The target is the FIVAR domain-containing protein from Staphylococcus aureus.

Target sequence: KAQVTSAGRVSAANGVEHTATELNTAMTALKRAIADKAETKASGNYVNVDANKRQAYDEKVTAAENIVSGTPTPTLTPSDVTNAETQVTNAKTQLNGNHNLEVAKQ

Starting binder: DEDAKALAKAKAIYMKLLEQYVKALEKKKAELAAEGKSGEEIESVEDHIKEIKELFSQQIKKDEELINN

Predicted complex (target, then binder):
């Protein structure tokens, strides 16, 4: 049962290092993705966007903040962190309130 | 030697993240005490700190077992 070869131990060590590094990188990216929350919420794109898109952004930011604060418990799965970052970024790109305002003026 | 470096790097990352969470919870505990909150609320935060420490300890032990087994 102890069949780990030298090559197998190198592969396991690389995987352990990669997972921890990936988590660190993902957490940094998530923190960066929510860093402009106050600016975003003050923007015309947020204020004048459809309510469902505004709510979606708010929900994704809250989920991201929970991950960053370790609430209810820390997330140690890098893909969960990167998914949360992507969801924030995608929801932010849906904030098209300036377009809504321009169309209403027509 | 490369195995030891990889494990040490992973442990450093997890310990840094753990330290950040514990520091935030210790600050929350101090704020609750300053607000005159109940001993049960403070004990709940202390229990949470213990749970988080155990979570990270288990992750590090898991990584050690993967490398050594």
């Amino acid at each position: 049962k102890a069949q780990v070869t030298s090559a197998g131990r190198v592969s396991a060590a690389n995987g352990v290092e990669h997972t921890a590094t990936e988590l660190n990188t993902a957490m940094t990216a998530l923190k960066r993705a929510i860093a402009d929350k106050a600016e975003t919420k003050a923007s015309g794109n947020y204020v004048n966007v459809d309510a469902n898109k505004r709510q979606a952004y708010d929900e994704k930011v809250t989920a991201a903040e929970n991950i960053v604060s370790g609430t209810p418990t820390p997330t140690l799965t890098p893909s969960d962190v990167t998914n949360a970052e992507t969801q924030v970024t995608n929801a932010k790109t849906q904030l098209n309130g300036n377009h809504n305002l321009e169309v209403a003026k027509q | 030697d490369e195995d030891a470096k990889a494990l040490a790097k992973a442990k450093a990352i997890y310990m840094k993240l753990l330290e950040q969470y514990v520091k935030a919870l210790e600050k929350k505990k101090a704020e609750l005490a300053a607000e005159g909150k109940s001993g049960e609320e403070i004990e709940s935060v202390e229990d949470h700190i213990k749970e988080i420490k155990e979570l990270f300890s288990q992750q590090i032990k898991k990584d050690e077992e993967l490398i050594n087994n």

All structures are predicted, and each edit's effect on binding is computed from the modelled interface rather than measured.

## Mutant 1: Asp3→Ala

Asp3, in the binder's first helix, lies against target Arg9 and Ala13 and forms a salt bridge with the arginine. With alanine here, predicted affinity rises, and the mutant becomes the incumbent, the design on which further edits are made. Ala3 contacts target Arg9 and Val10, while binder Asp1 takes over the salt bridge and binder Ile67 gains a backbone hydrogen bond to Arg9. A small nonpolar residue probably suits this spot, leaving the arginine to other partners.

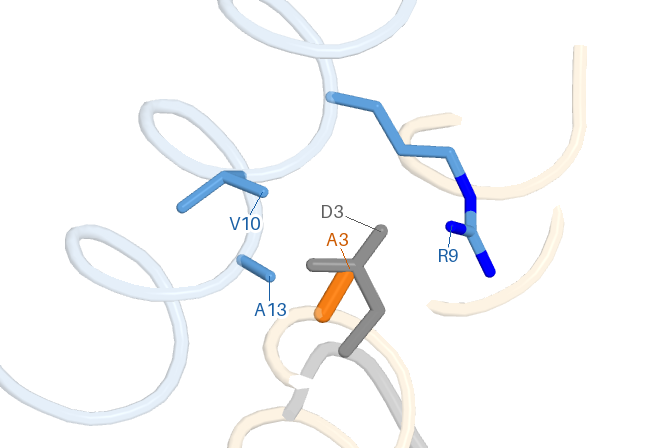
Asp3→Ala near target Arg9, Val10 and Ala13, with the old side chain gray, the new one orange and target residues blue. Here and below, any dashes link polar atoms that lie close in one sampled model; the text counts only contacts that most of the models share.

## Mutant 2: Tyr14→Lys

Binder Tyr14 rests on target Ala20, having lost its contact with target Leu23 in the previous step. The lysine mutant is a better predicted binder and is carried forward. Lys14 keeps the Ala20 contact, and binder Ala10, Leu17 and Tyr21 newly reach target Glu17, Met27 and Val68, respectively. Some other contacts are lost, so the gain may reflect a resettling of the helix more than the lysine itself.

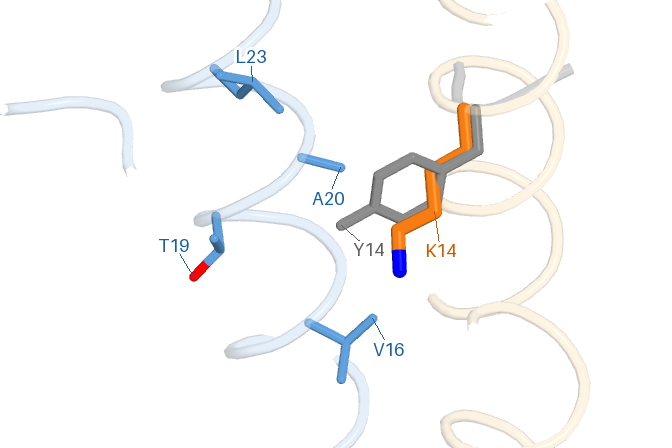
Tyr14→Lys beside target Val16, Thr19, Ala20 and Leu23.

## Mutant 3: Ala3→Glu

Binder Ala3, which touches target Arg9 and Val10, becomes glutamate. Predicted affinity falls sharply, and alanine stays. Glu3 forms a salt bridge with Arg9 but gives up Val10. Both acids tried here pair with the arginine and both rank below alanine, suggesting that nonpolar contact is worth more at this position than a charge pair.

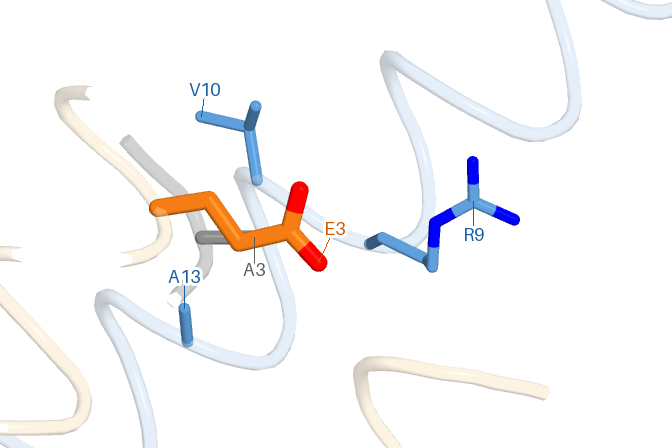
Ala3→Glu with target Arg9, Val10 and Ala13.

## Mutant 4: Ala10→Trp

Ala10, in the binder's first helix, sits against target Val16 and Glu17. Tryptophan is strongly disfavored by the calculation and is not kept. The complex cannot be modelled with confidence, so its contacts are unknown. A likely cause is that the indole does not fit where a methyl group lets the helices approach closely.

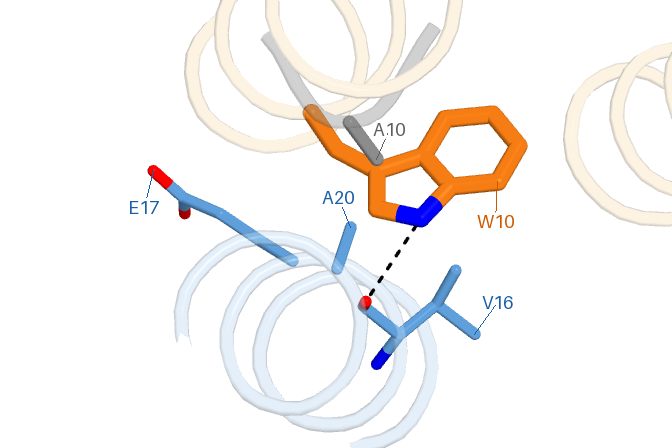
Ala10→Trp with target Val16, Glu17 and Ala20.

## Mutant 5: His48→Leu

In the incumbent, His48 of the second helix hydrogen-bonds to the backbone of Gly70 in a target loop. The leucine mutant ranks far lower, leaving the incumbent in place. Leu48 touches target Thr71, but its side chain cannot form hydrogen bonds. A polar residue may be the better match for the loop's exposed backbone.

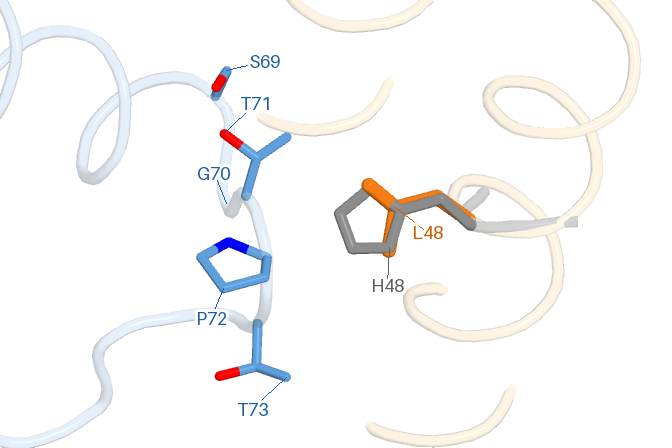
His48→Leu beside target residues Ser69 to Thr73.

## Mutant 6: Ala3→Asp + Leu55→Glu + Ile67→Leu

Binder Ala3 contacts target Arg9 and Val10, and binder Leu55 lies on target Pro74. Binder Ile67 meets target Ala12 and Ala13, with a backbone hydrogen bond to Arg9. The triple mutant is a much poorer predicted binder and is dropped. No reliable binding mode emerges, and no single edit can be blamed, although an acid at position 3 has already been disfavored and a charge beside the proline is plausibly costly.

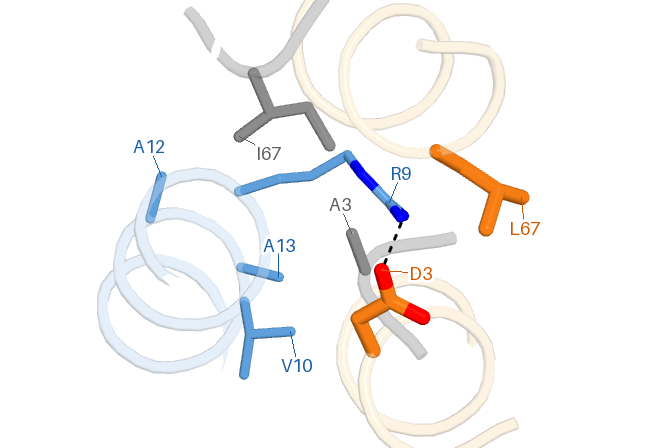
Ala3→Asp + Ile67→Leu with target Arg9, Val10, Ala12 and Ala13.

## Mutant 7: Lys9→Asn

Binder Lys9 lies along target Glu17 and forms a salt bridge with it. Asparagine leaves predicted affinity essentially unchanged, so lysine remains. Asn9 hydrogen-bonds to the same glutamate, which binder Ala6 now also touches. A neutral polar partner apparently serves about as well as a charged one.

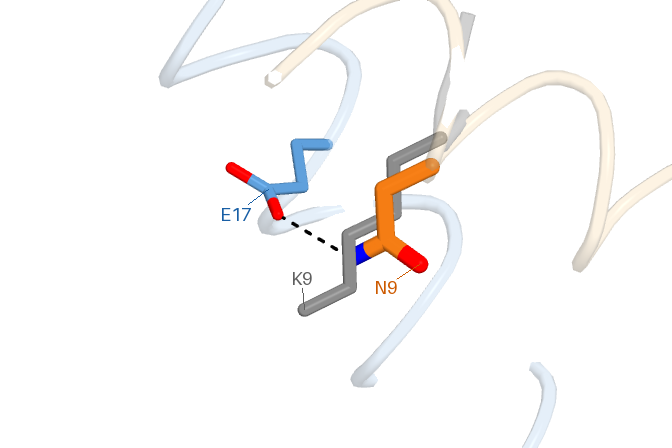
Lys9→Asn facing target Glu17.

## Mutant 8: Leu25→Thr

Leu25, in the binder's first helix, only grazes target Ser69 and Thr71. Predicted affinity is much lower with threonine, and the edit is discarded. Thr25 gains a hydrogen bond to the Ser69 backbone, so the contacts do not explain the loss. One possibility is that the β-branched threonine supports the helix less well than leucine.

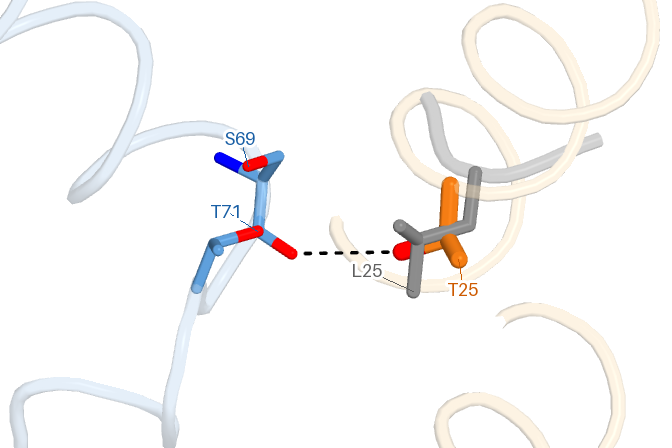
Leu25→Thr near target Ser69 and Thr71.

## Mutant 9: Ile67→Gln

Ile67, near the binder's C-terminus, covers target Ala12 and Ala13 and hydrogen-bonds through its backbone to target Arg9. The glutamine mutant ranks about level with the incumbent and is not adopted. Gln67 makes only marginal contact with Arg9, while binder Leu66 moves onto Ala12. This neighbor may compensate for some of the lost packing.

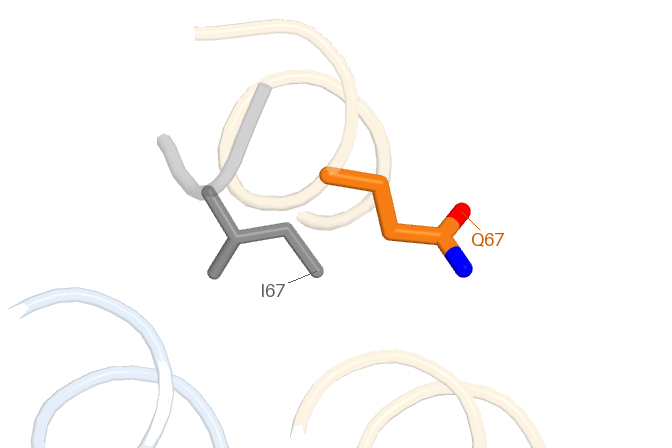
Ile67→Gln, with the old binder laid onto the new pose and no target residue close enough to be drawn.

## Mutant 10: Tyr21→Phe

Binder Tyr21 nestles among target Met27, Val68, Ser69, Gly70 and Pro74. Removing its hydroxyl makes no appreciable difference to predicted affinity, and the incumbent stands. Phe21 touches the same residues, which suggests that the hydroxyl contributes little.

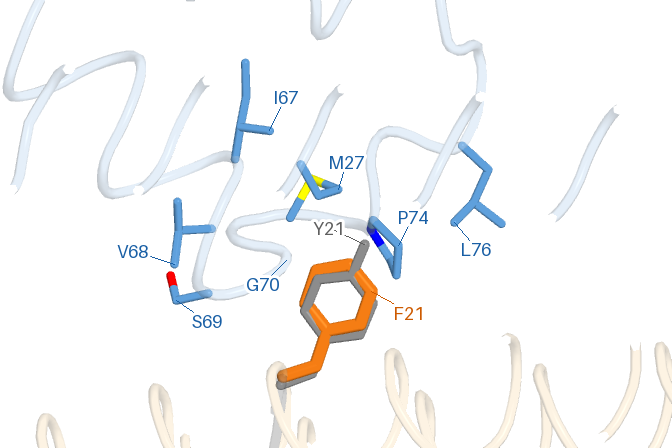
Tyr21→Phe among target Met27, Ile67 to Gly70, Pro74 and Leu76.

## Mutant 11: Ala3→Asp + Leu25→Tyr + Leu66→His

Binder Ala3 sits on target Arg9 and Val10. The two binder leucines are peripheral, with Leu25 brushing target Ser69 and Thr71, and Leu66 brushing target Val16. The calculation strongly disfavors the combination, and none of it is kept. The binder's placement is too uncertain to assign contacts. The acid at position 3 is again a suspect, but the edits cannot be separated.

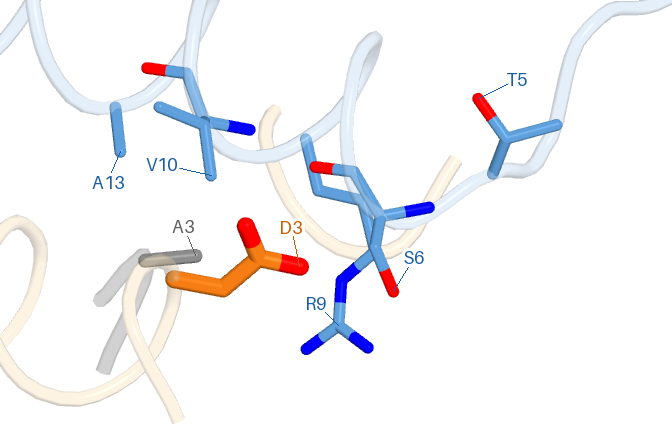
Ala3→Asp with target Thr5, Ser6, Arg9, Val10 and Ala13.

## Mutant 12: Tyr21→Met

Methionine replaces binder Tyr21, whose ring contacts target Met27, Val68, Ser69, Gly70 and Pro74. Predicted affinity is higher, making this the new incumbent. Met21 keeps only Ser69, Gly70 and Pro74, so broader contact does not account for the gain. A flexible chain may fit against the loop more easily than either aromatic ring.

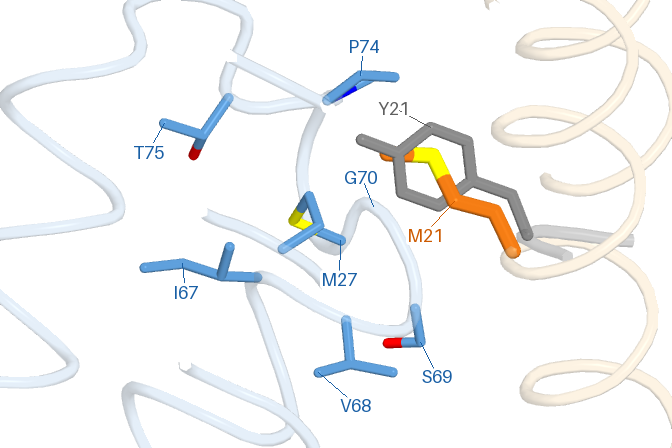
Tyr21→Met among target Met27, Ile67 to Gly70, Pro74 and Thr75.

## Mutant 13: Lys14→Tyr + Glu51→Thr + Ile52→Ala

Binder Lys14 now only skims target Val16 and Ala20. In the binder's second helix, Glu51 has no consistent partner and Ile52 rests on target Pro74. The mutant ranks higher, and all three edits are carried forward.

Tyr14 contacts target Ala20 and Leu23, Thr51 reaches target Thr73, and Ala52 stays on Pro74. Binder Leu55 and Phe56 gain target Leu76, although binder His48 loses its hydrogen bond to target Gly70. Smaller side chains may let the second helix settle against the loop, and tyrosine now reaches Leu23, which it did not when lysine displaced it. No edit can be credited alone.

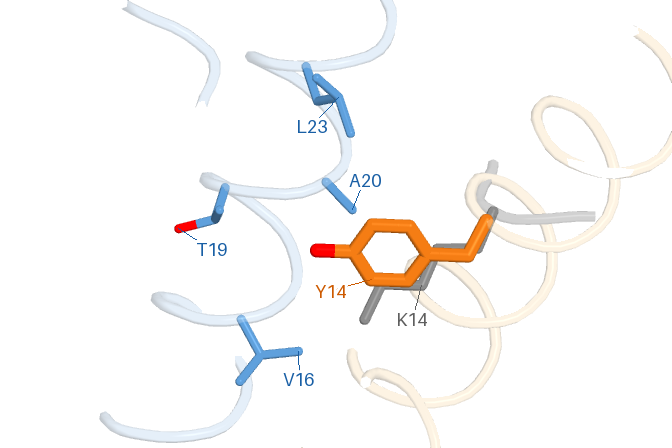
Lys14→Tyr beside target Val16, Thr19, Ala20 and Leu23.

## Mutant 14: Leu55→Ala

Binder Leu55 spans target Pro74 and Leu76. Predicted affinity holds about steady with alanine, and leucine is retained. Ala55 keeps Pro74 but loses Leu76, while binder His48 gains target Thr71. The larger side chain may be dispensable because binder Phe56 and Gln59 still cover Leu76.

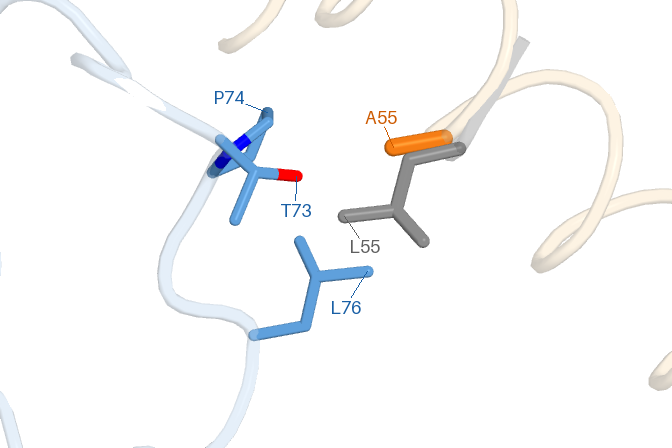
Leu55→Ala over target Thr73, Pro74 and Leu76.

## Mutant 15: Asp1→Val + Ile13→Phe + Tyr14→His

Binder Asp1 forms a salt bridge with target Arg9. Binder Ile13 contacts target Ala20, Thr21 and Asn24, and binder Tyr14 contacts target Ala20 and Leu23. Predicted affinity falls steeply, so the incumbent is unchanged. Val1 loses the salt bridge and scarcely reaches target Val10, Phe13 keeps the same partners, and His14 loses Leu23. Either loss, or the added bulk at position 13, could be responsible.

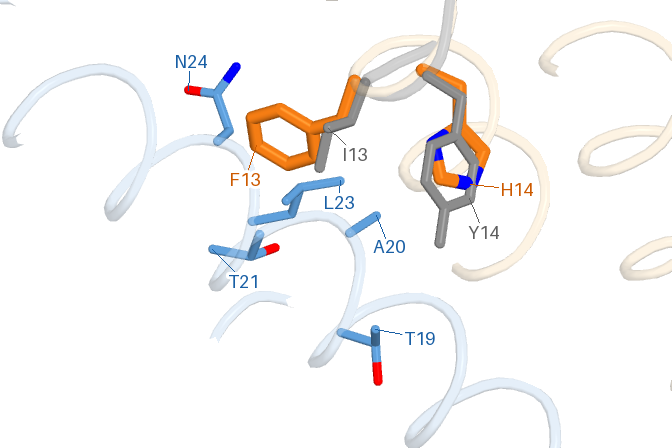
Ile13→Phe + Tyr14→His with target Thr19, Ala20, Thr21, Leu23 and Asn24.

## Mutant 16: Gln59→Ile

Gln59, in the binder's second helix, leans on target Leu76. The calculation shows no clear preference for isoleucine, and glutamine stays. Ile59 makes the same contact, while binder Tyr14 slips off target Leu23. Added hydrophobicity here seems to bring no net benefit.

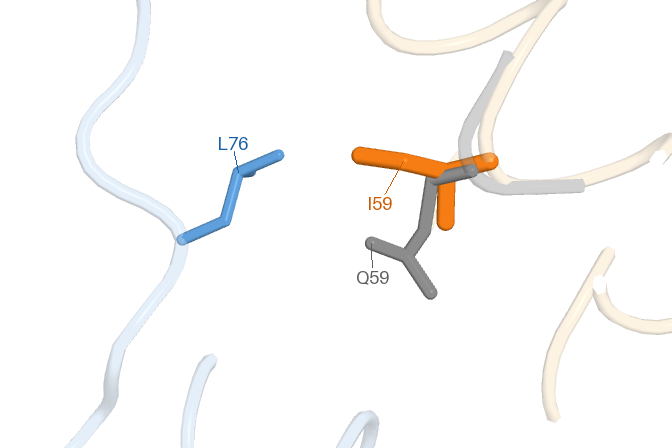
Gln59→Ile next to target Leu76.

## The final design

The best design is mutant 13, which ranks far higher than the starting binder. It carries Asp3→Ala + Tyr21→Met + Glu51→Thr + Ile52→Ala, with position 14 back at its original tyrosine, and its interface is predicted with confidence.

Final binder: DEAAKALAKAKAIYMKLLEQMVKALEKKKAELAAEGKSGEEIESVEDHIKTAKELFSQQIKKDEELINN

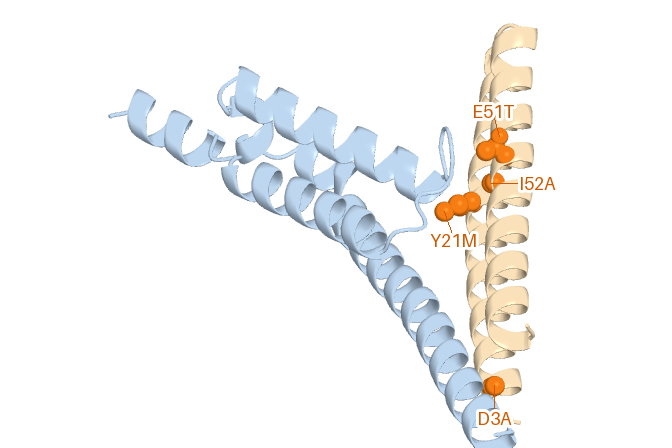
The final complex, with the target pale blue, the binder pale orange and side chains that differ from the start as orange spheres.

Along the target helix from Arg9 to Lys31, the predictions favor alanine at binder positions 3 and 10, facing target Val10 and Val16. Larger side chains follow, with binder Ile13, Tyr14 and Leu17 covering target Ala20 to Met27, although the preference at position 14 appears to depend on context. Target Arg9 is met by binder Asp1 and the backbone of binder Ile67, and target Glu17 accepts lysine or asparagine at binder position 9.

Against target Ser69 to Leu76, the predictions favor methionine over an aromatic ring at binder position 21, leucine at 25 and histidine at 48. Binder Thr51 and Ala52 are favored as part of a group with Tyr14, and binder Phe56 covers target Pro74 and Leu76, though it is never varied. Binder positions 55, 59 and 67 tolerate the single edits tried.

The calculations disfavor an acid at binder position 3, tryptophan at 10, threonine at 25 and leucine at 48. Overall, they appear to favor a close, uncrowded fit to the target's helix and loop, and a new salt bridge or hydrogen bond does not by itself ensure higher predicted affinity.